Side-chain substitutions in a nanobody designed against FliS

The target is the bacterial flagellar secretion chaperone FliS.

Target sequence: MQNPQEVYMKKWLETASPVEIVIALYEKMESLLKDIVEMYEKEGENRDTKKEVELANRVSEILYYLKGTLDMKRGGEVAKNLNQFYGICISQLSKAMAEKNLELYKDLLKAIGEMKDAWQEVRKKTG

Starting nanobody, numbered sequentially along the chain: QVQLVESGGGLVQAGGSLRLSCTASGRTSGIFSMAWFRQAPGKEREFLATVYFLLDSTYYMDSVKGRFTISRDKGKNTVYLQMDSLKPEDTAVYYCTAVDNIYNPKTYWGQGTQVTVSS

Modelled complex:
């Protein structure tokens, strides 16, 4: 039987499969966007715009990371489609921020959720 | 490829504190987590703590929880291990690791830094 600490090391190095970490990042983006949407719906023009920018910038960081780490040489059509998706998300986030546009934030949240669902299906088939 | 350099090790009295640093260089933009391990003489290598960059989350082994703190300096590609209330059993070589490329992860290891806690 392996040493319990060795089991922990292997579990930590392998505990979150790549797909699970991607899903966690999508869940983080959903949470951040939900906070922004709620801010608009409850506070409107009285909302803390400094906090909105902070939340949106965190979503942007995740989108740029997910896009930038795609293997465009080996990833085929899947990588190409994800790269386009992340590019559209980044553009829409930027536009939502610039226009102070609740509906663009809501559209982005919906799109993020739908792609998360697709990753969850990938996890089921590979898990 | 990623290179990791640990620093901050040394000799310290029991009850004291040390702060270890680990700086990543090379192709660092894909790194999504960094962690600390240690290996005491005659013992197996032991995981201690990890930080997941974009999730803003950390995880600690129970044996060090409350005494050790992992933290990150985003601007310098550096993580720290603040070690407080040190005990002689914390004597070990401390290793930094990084994992990059979230879609196909690879783990990198530093060369280690010695920590010696005297009674």
């Amino acid at each position: 039987m392996q040493n319990p600490q060795e089991v922990y090391m292997k579990k930590w190095l392998e505990t979150a499969s790549p797909v699970e970490i991607v899903i966690a990042l999508y869940e983080k983006m959903e949470s951040l966007l939900k906070d922004i949407v709620e801010m608009y719906e409850k506070e409107g023009e009285n909302r803390d715009t400094k906090k909105e920018v902070e939340l949106a910038n965190r979503v942007s960081e995740i989108l740029y990371y997910l896009k930038g780490t795609l293997d465009m040489k080996r990833g085929g059509e899947v990588a190409k489609n994800l790269n386009q998706f992340y590019g559209i998300c980044i553009s829409q986030l930027s536009k939502a921020m610039a226009e102070k546009n609740l509906e663009l934030y809501k559209d982005l949240l919906k799109a993020i959720g739908e792609m998360k669902d697709a990753w969850q299906e990938v996890r089921k088939k590979t898990g | 490829q990623v290179q990791l350099v640990e620093s901050g090790g040394g000799l310290v009295q029991a009850g004291g504190s040390l702060r270890l640093s680990c700086t990543a260089s090379g192709r660092t933009s894909g790194i999504f987590s960094m962690a600390w391990f240690r290996q005491a003489p005659g013992k197996e290598r032991e995981f201690l703590a990890t930080v997941y960059f974009l999730l803003d989350s950390t995880y600690y082994m129970d044996s060090v929880k409350g005494r050790f703190t992992i933290s990150r300096d985003k601007g310098k590609n550096t993580v720290y291990l603040q070690m407080d209330s040190l005990k002689p059993e914390d004597t070990a070589v401390y290793y930094c690791t990084a994992v990059d490329n979230i879609y196909n992860p690879k783990t990198y290891w530093g060369q280690g830094t010695q920590v010696t806690v005297s009674s």

All structures and binding effects described here come from computational prediction, not from experiment.

1. Pro105Thr alters a residue in the binder's CDR3 loop that rests against target Pro18. In this mutant, the predicted hold on the target is much weaker, and the starting design remains the baseline. No reliable binding arrangement emerges. Proline may supply both a nonpolar contact and a backbone constraint that threonine cannot match.

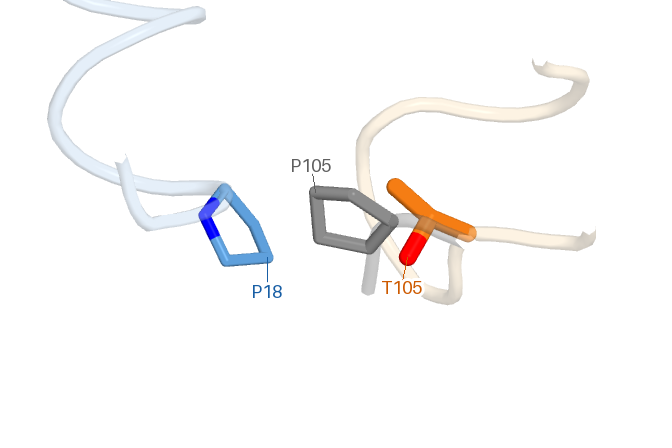
Pro105Thr beside target Pro18, with the old side chain gray, the new one orange and target residues blue. Here and below, any dashes link polar atoms that lie close in one sampled model; only those that persist from model to model count as bonds in the text.

2. Phe32Lys replaces a CDR1 ring that lies against target Ile21. We would expect binding to be far weaker than the baseline's, so the substitution is dropped. The mutant cannot be placed with confidence, plausibly because a charged amine suits this hydrophobic surface poorly.

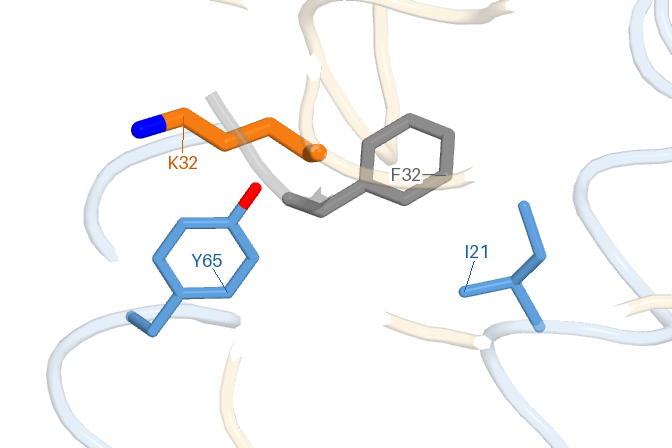
Phe32Lys with target Ile21 and Tyr65.

3. Tyr59Phe/Tyr103Trp alters two binder tyrosines. Tyr59, in CDR2, has no persistent target contact; Tyr103, in CDR3, meets target Val22, Thr69, Leu70 and Trp119 and hydrogen-bonds to the backbone of Leu66. Predicted binding is impaired, and the baseline stands. The mutant's placement is uncertain. Tryptophan is bulkier and lacks the tyrosine hydroxyl, a likely difficulty at 103, although the substitutions are not tested separately.

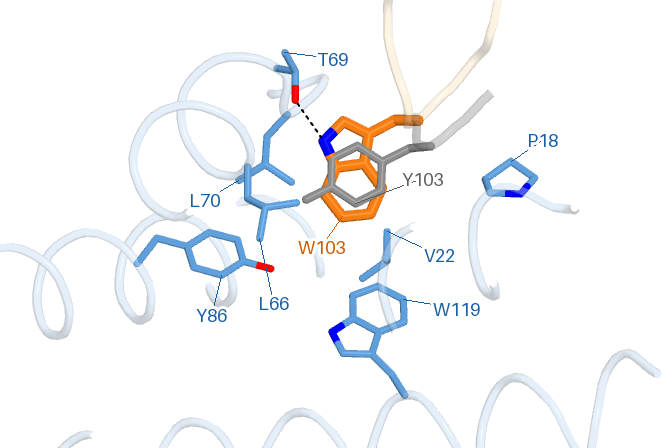
Tyr103Trp among target Val22, Leu66, Thr69, Leu70 and Trp119.

4. Asp56Gly removes a CDR2 carboxylate that forms a salt bridge with target Arg58. Should it be made, recognition is predicted to deteriorate, so Asp56 stays. The model finds no dependable complex. Losing the charge pair is the simplest explanation, though glycine may also loosen the loop.

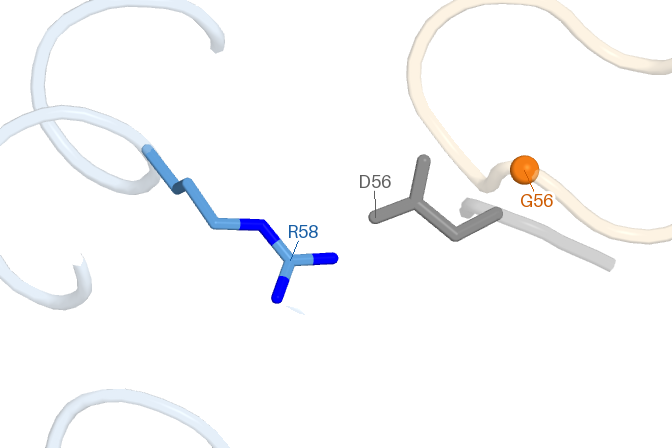
Asp56Gly opposite target Arg58.

5. Thr107Met changes a CDR3 residue that only grazes target Leu13. The mutant's modelled hold is stronger, and it becomes the baseline. The binder shifts position, Met107 lies against target Met9 and Trp12, and binder Phe32 also reaches Trp12. The longer, flexible side chain probably covers nonpolar surface beyond threonine's reach.

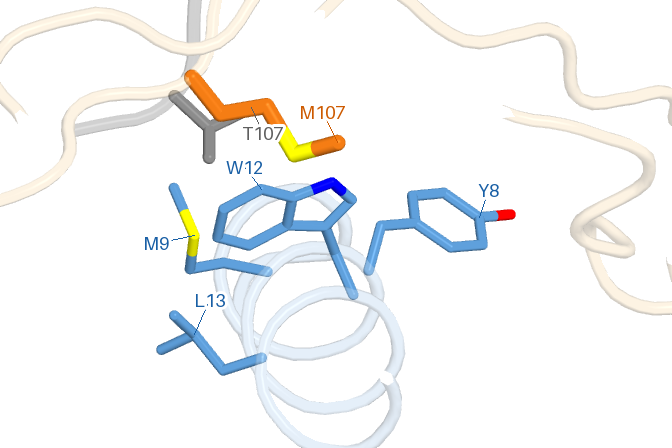
Thr107Met with target Tyr8, Met9, Trp12 and Leu13.

6. Leu54Ile rearranges a CDR2 side chain nestled against target Leu25, Glu61, Ile62 and Tyr65. Binding is expected to be far weaker than the baseline's, and leucine is retained. No credible complex is obtained. Because these residues are isomers, shape is the likely cause: isoleucine branches closer to the backbone and may not fit the same space.

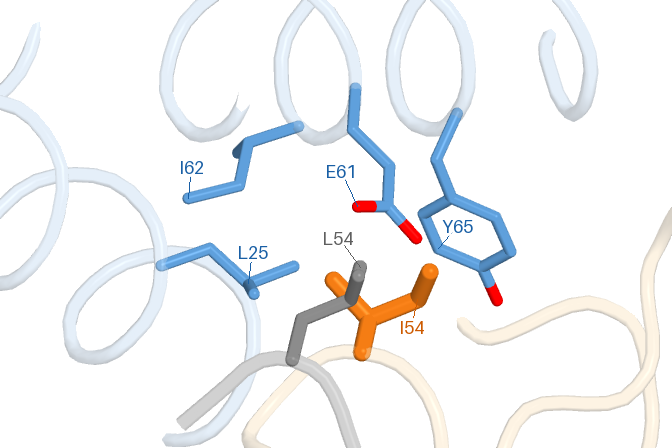
Leu54Ile among target Leu25, Glu61, Ile62 and Tyr65.

7. Val99Leu/Pro105Phe enlarges two CDR3 residues, which contact target Trp12 and Pro18 respectively. Computed binding is severely impaired, and the pair is discarded. The binder finds no well-defined position. Losing Pro105 may suffice to explain this, as in mutant 1, but crowding by Leu99 cannot be excluded.

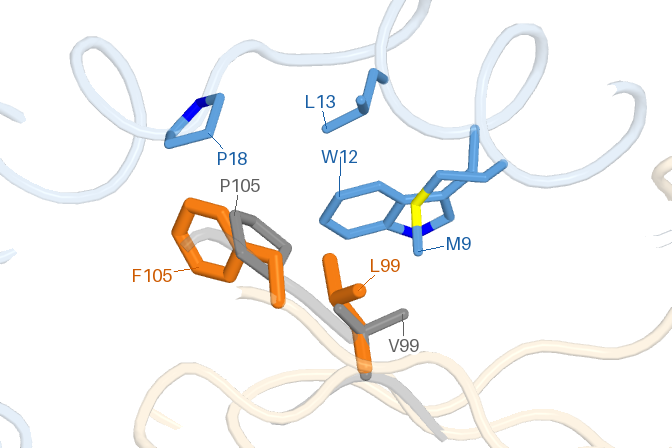
Val99Leu/Pro105Phe, overlaid on the baseline's pose, with target Trp12 and Pro18.

8. Ile31Pro/Phe32Asn alters neighbors in CDR1. Ile31 brushes target Tyr65, while Phe32 now lies against Trp12, Ile21 and Tyr65. With these substitutions, recognition is predicted to deteriorate sharply, so neither is kept. The binding geometry is left unresolved. A small polar amide probably cannot replace the ring, and proline may also distort the loop.

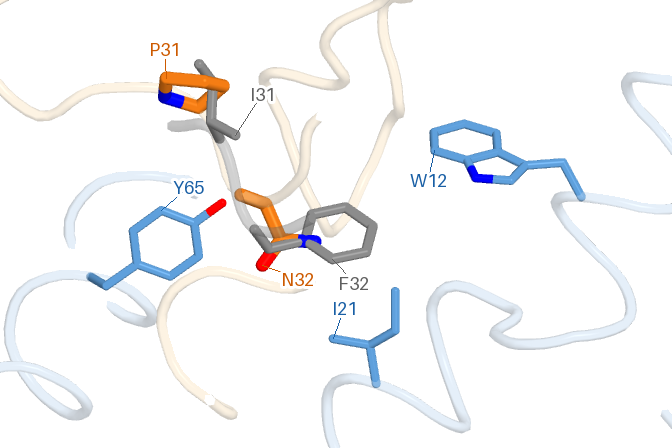
Ile31Pro/Phe32Asn near target Trp12, Ile21 and Tyr65.

9. Gly30Asn adds a side chain to a CDR1 residue whose backbone hydrogen-bonds to target Tyr65. The predicted hold is weaker, and the baseline is unchanged. The hydrogen bond survives, Asn30 meets target Thr69, and the binder shifts, with its Phe32 reaching target Leu25. These added contacts do not explain the decline; the loop may prefer glycine's conformational freedom.

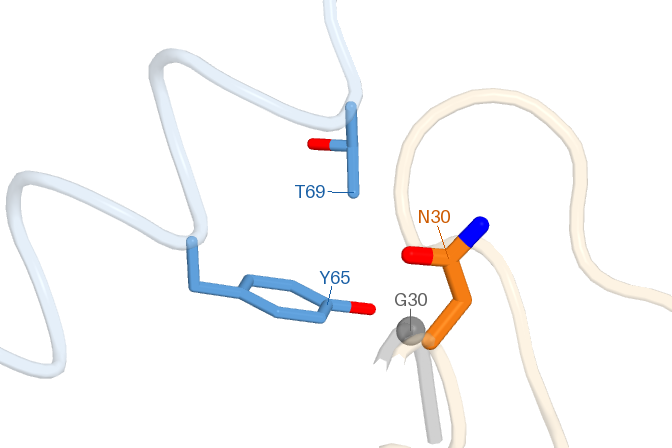
Gly30Asn beside target Tyr65 and Thr69.

10. Ala35Val enlarges a CDR1 residue with no lasting target contact. We would expect binding to be stronger than the baseline's, and this mutant takes its place. Val35 reaches target Trp12, and binder Pro105 picks up target Met9. The added methyl groups probably fill space beside the tryptophan ring.

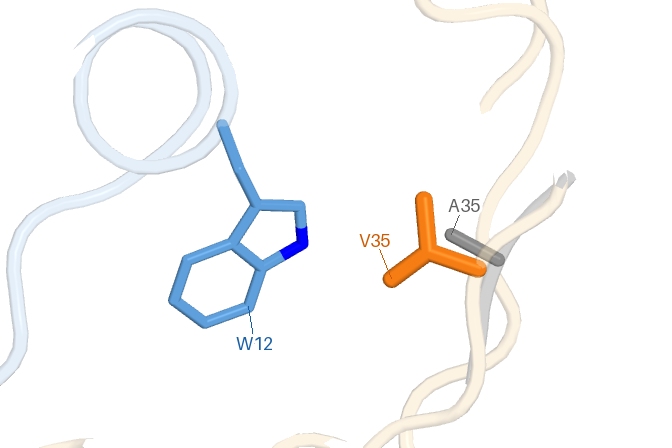
Ala35Val beside target Trp12.

11. Phe32Tyr/Ser33Ala adds a hydroxyl to the CDR1 ring against target Trp12, Ile21 and Tyr65, and removes one from its neighbor, which just touches Trp12. Predicted binding is greatly improved, making this the baseline. Tyr32 keeps the ring's partners, binder Ala33 and Thr50 settle against Trp12, and binder Leu55 reaches Ile21. Binder Tyr52 loses a hydrogen bond to target Thr15, while Pro105 and Met107 lose contact with target Met9 and Tyr8 respectively. Closer nonpolar enclosure of Trp12 may outweigh these losses, but neither substitution can be credited alone.

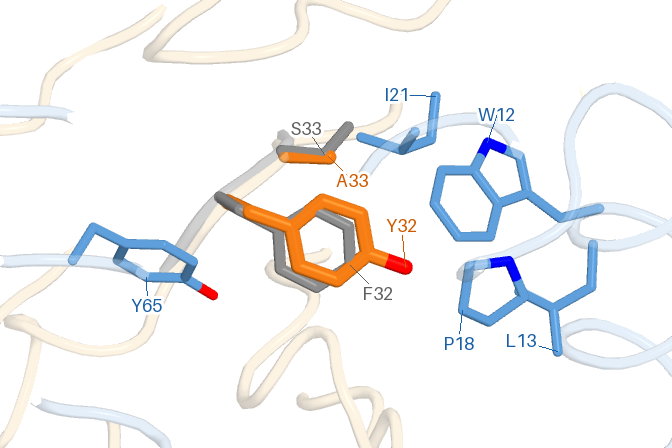
Phe32Tyr/Ser33Ala with target Trp12, Ile21 and Tyr65.

12. Ile31Thr/Tyr59Thr replaces a CDR1 residue that skims target Tyr65 and a CDR2 residue that now rests on target Thr15. Recognition is predicted to continue essentially unaltered, and the baseline is kept. Thr31 still skims Tyr65, Thr59 has no stable contact, and binder Pro105 gains target Leu13. Both substituted positions appear peripheral.

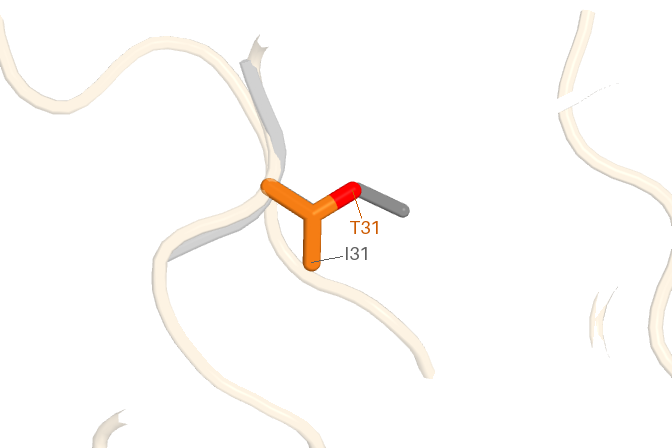
Ile31Thr, with no target residue close enough to be drawn.

13. Leu55Glu puts a charge at a CDR2 position that contacts target Ile21, Ala24 and Leu25. The mutant's computed hold is much weaker, so Leu55 stays. No trustworthy arrangement is found. Pressing a carboxylate against these hydrocarbon side chains would probably strip away its water with little compensation.

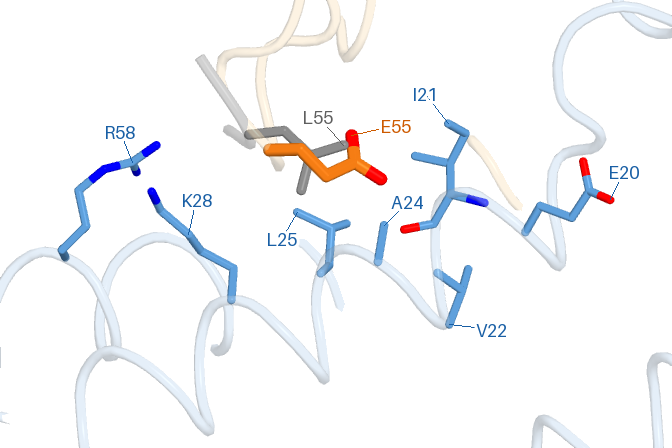
Leu55Glu, overlaid on the baseline's pose, near target Ile21, Ala24 and Leu25.

14. Asp56Trp/Val99Ile changes the CDR2 partner of target Arg58 and a CDR3 contact with target Trp12. Binding is expected to be far weaker than the baseline's, and both are set aside. Trp56 lies against Arg58 without a salt bridge. Ile99 still meets Trp12, but binder Tyr32 and Ala33 lose that contact, and Thr50 loses its hydrogen bond to it. The missing charge pair, echoing mutant 4, and crowding around Trp12 may both contribute.

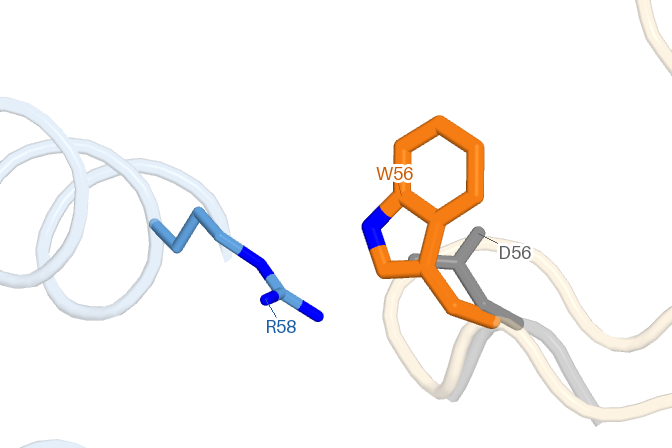
Asp56Trp beside target Arg58.

15. Asn101Thr/Met107Tyr alters two CDR3 residues: Asn101 lightly touches target Tyr65 and Thr69, and Met107 covers Met9 and Trp12. Modelled binding is impaired, so the baseline holds. Thr101 keeps the light contacts. Tyr107 retains Met9 but loses Trp12, while binder Thr97 and Trp109 gain Met9. A rigid ring may bridge the two target residues less well than methionine, although Thr101 could share responsibility.

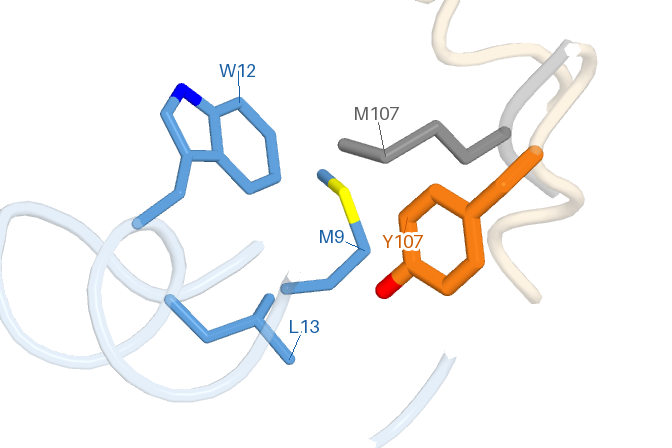
Met107Tyr with target Met9, Trp12 and Leu13.

16. Ser29Leu enlarges a CDR1 residue in glancing contact with target Tyr65. Should it be made, predicted recognition stays about the same, and it is not carried forward. Leu29 remains at the fringe of Tyr65, where its hydrophobic bulk apparently finds little to cover.

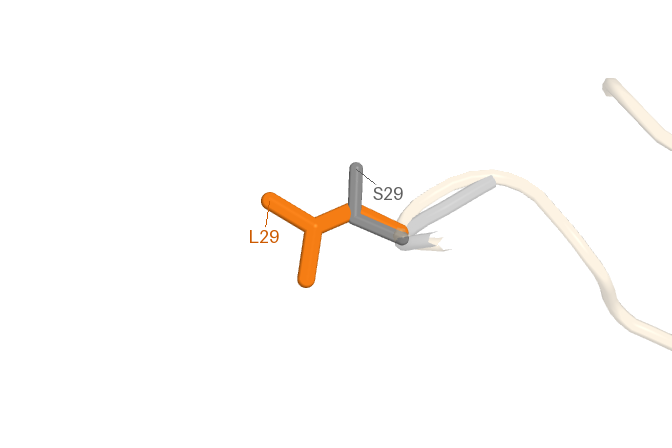
Ser29Leu, with no target residue near enough to be shown.

17. Tyr32Asp/Lys106Ala replaces the CDR1 ring against target Trp12, Ile21 and Tyr65, along with a CDR3 lysine that grazes target Met9. The predicted hold is much weaker, and the pair is rejected. The complex cannot be modelled with confidence. Ala106 is not tested alone, but the result fits mutants 2 and 8, which also trade the ring at 32 for a polar or charged side chain.

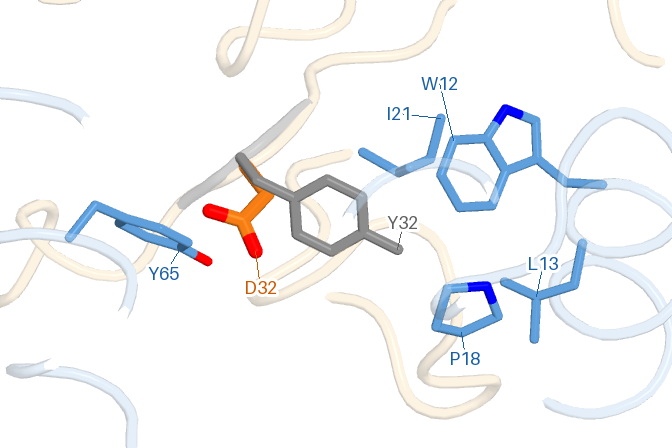
Tyr32Asp, overlaid on the baseline's pose, with target Trp12, Ile21 and Tyr65.

The best design is mutant 11, which carries Phe32Tyr/Ser33Ala/Ala35Val/Thr107Met. It is predicted to bind far better than the starting nanobody, through a confidently modelled interface.

Final sequence: QVQLVESGGGLVQAGGSLRLSCTASGRTSGIYAMVWFRQAPGKEREFLATVYFLLDSTYYMDSVKGRFTISRDKGKNTVYLQMDSLKPEDTAVYYCTAVDNIYNPKMYWGQGTQVTVSS

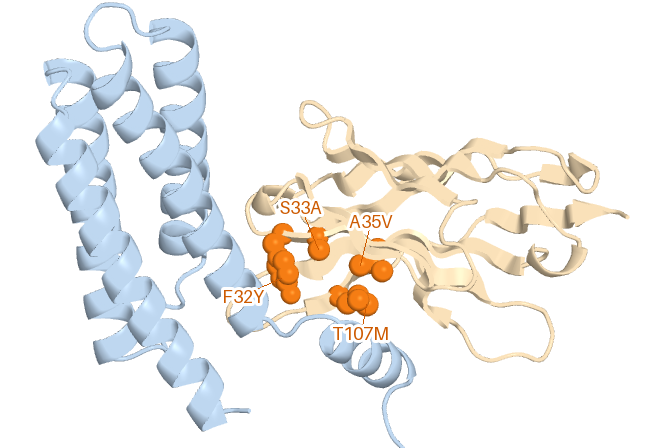
The final complex, with the target pale blue, the binder pale orange and side chains that differ from the start as orange spheres.

The predictions favor a binder that fits closely against the largely nonpolar helical surface of FliS. Every retained substitution contacts target Trp12. Around it, the binder does best with an aromatic ring at 32, compact nonpolar residues at 33, 35 and 99, and a flexible methionine at 107 that also covers target Met9.

Elsewhere, the predictions favor binder Leu54 and Leu55 against the patch around target Leu25, Asp56 opposite target Arg58, and Pro105 against target Pro18. They also support keeping Gly30, which hydrogen-bonds to target Tyr65, and, less directly, Tyr103, which hydrogen-bonds to the backbone of target Leu66. Binder positions 29, 31 and 59 appear tolerant of the changes tried. The changes to avoid are charge at 32 or 55, loss of the acid at 56 or the proline at 105, altered branching at 54 and, more tentatively, extra bulk at 99, 103 or 107.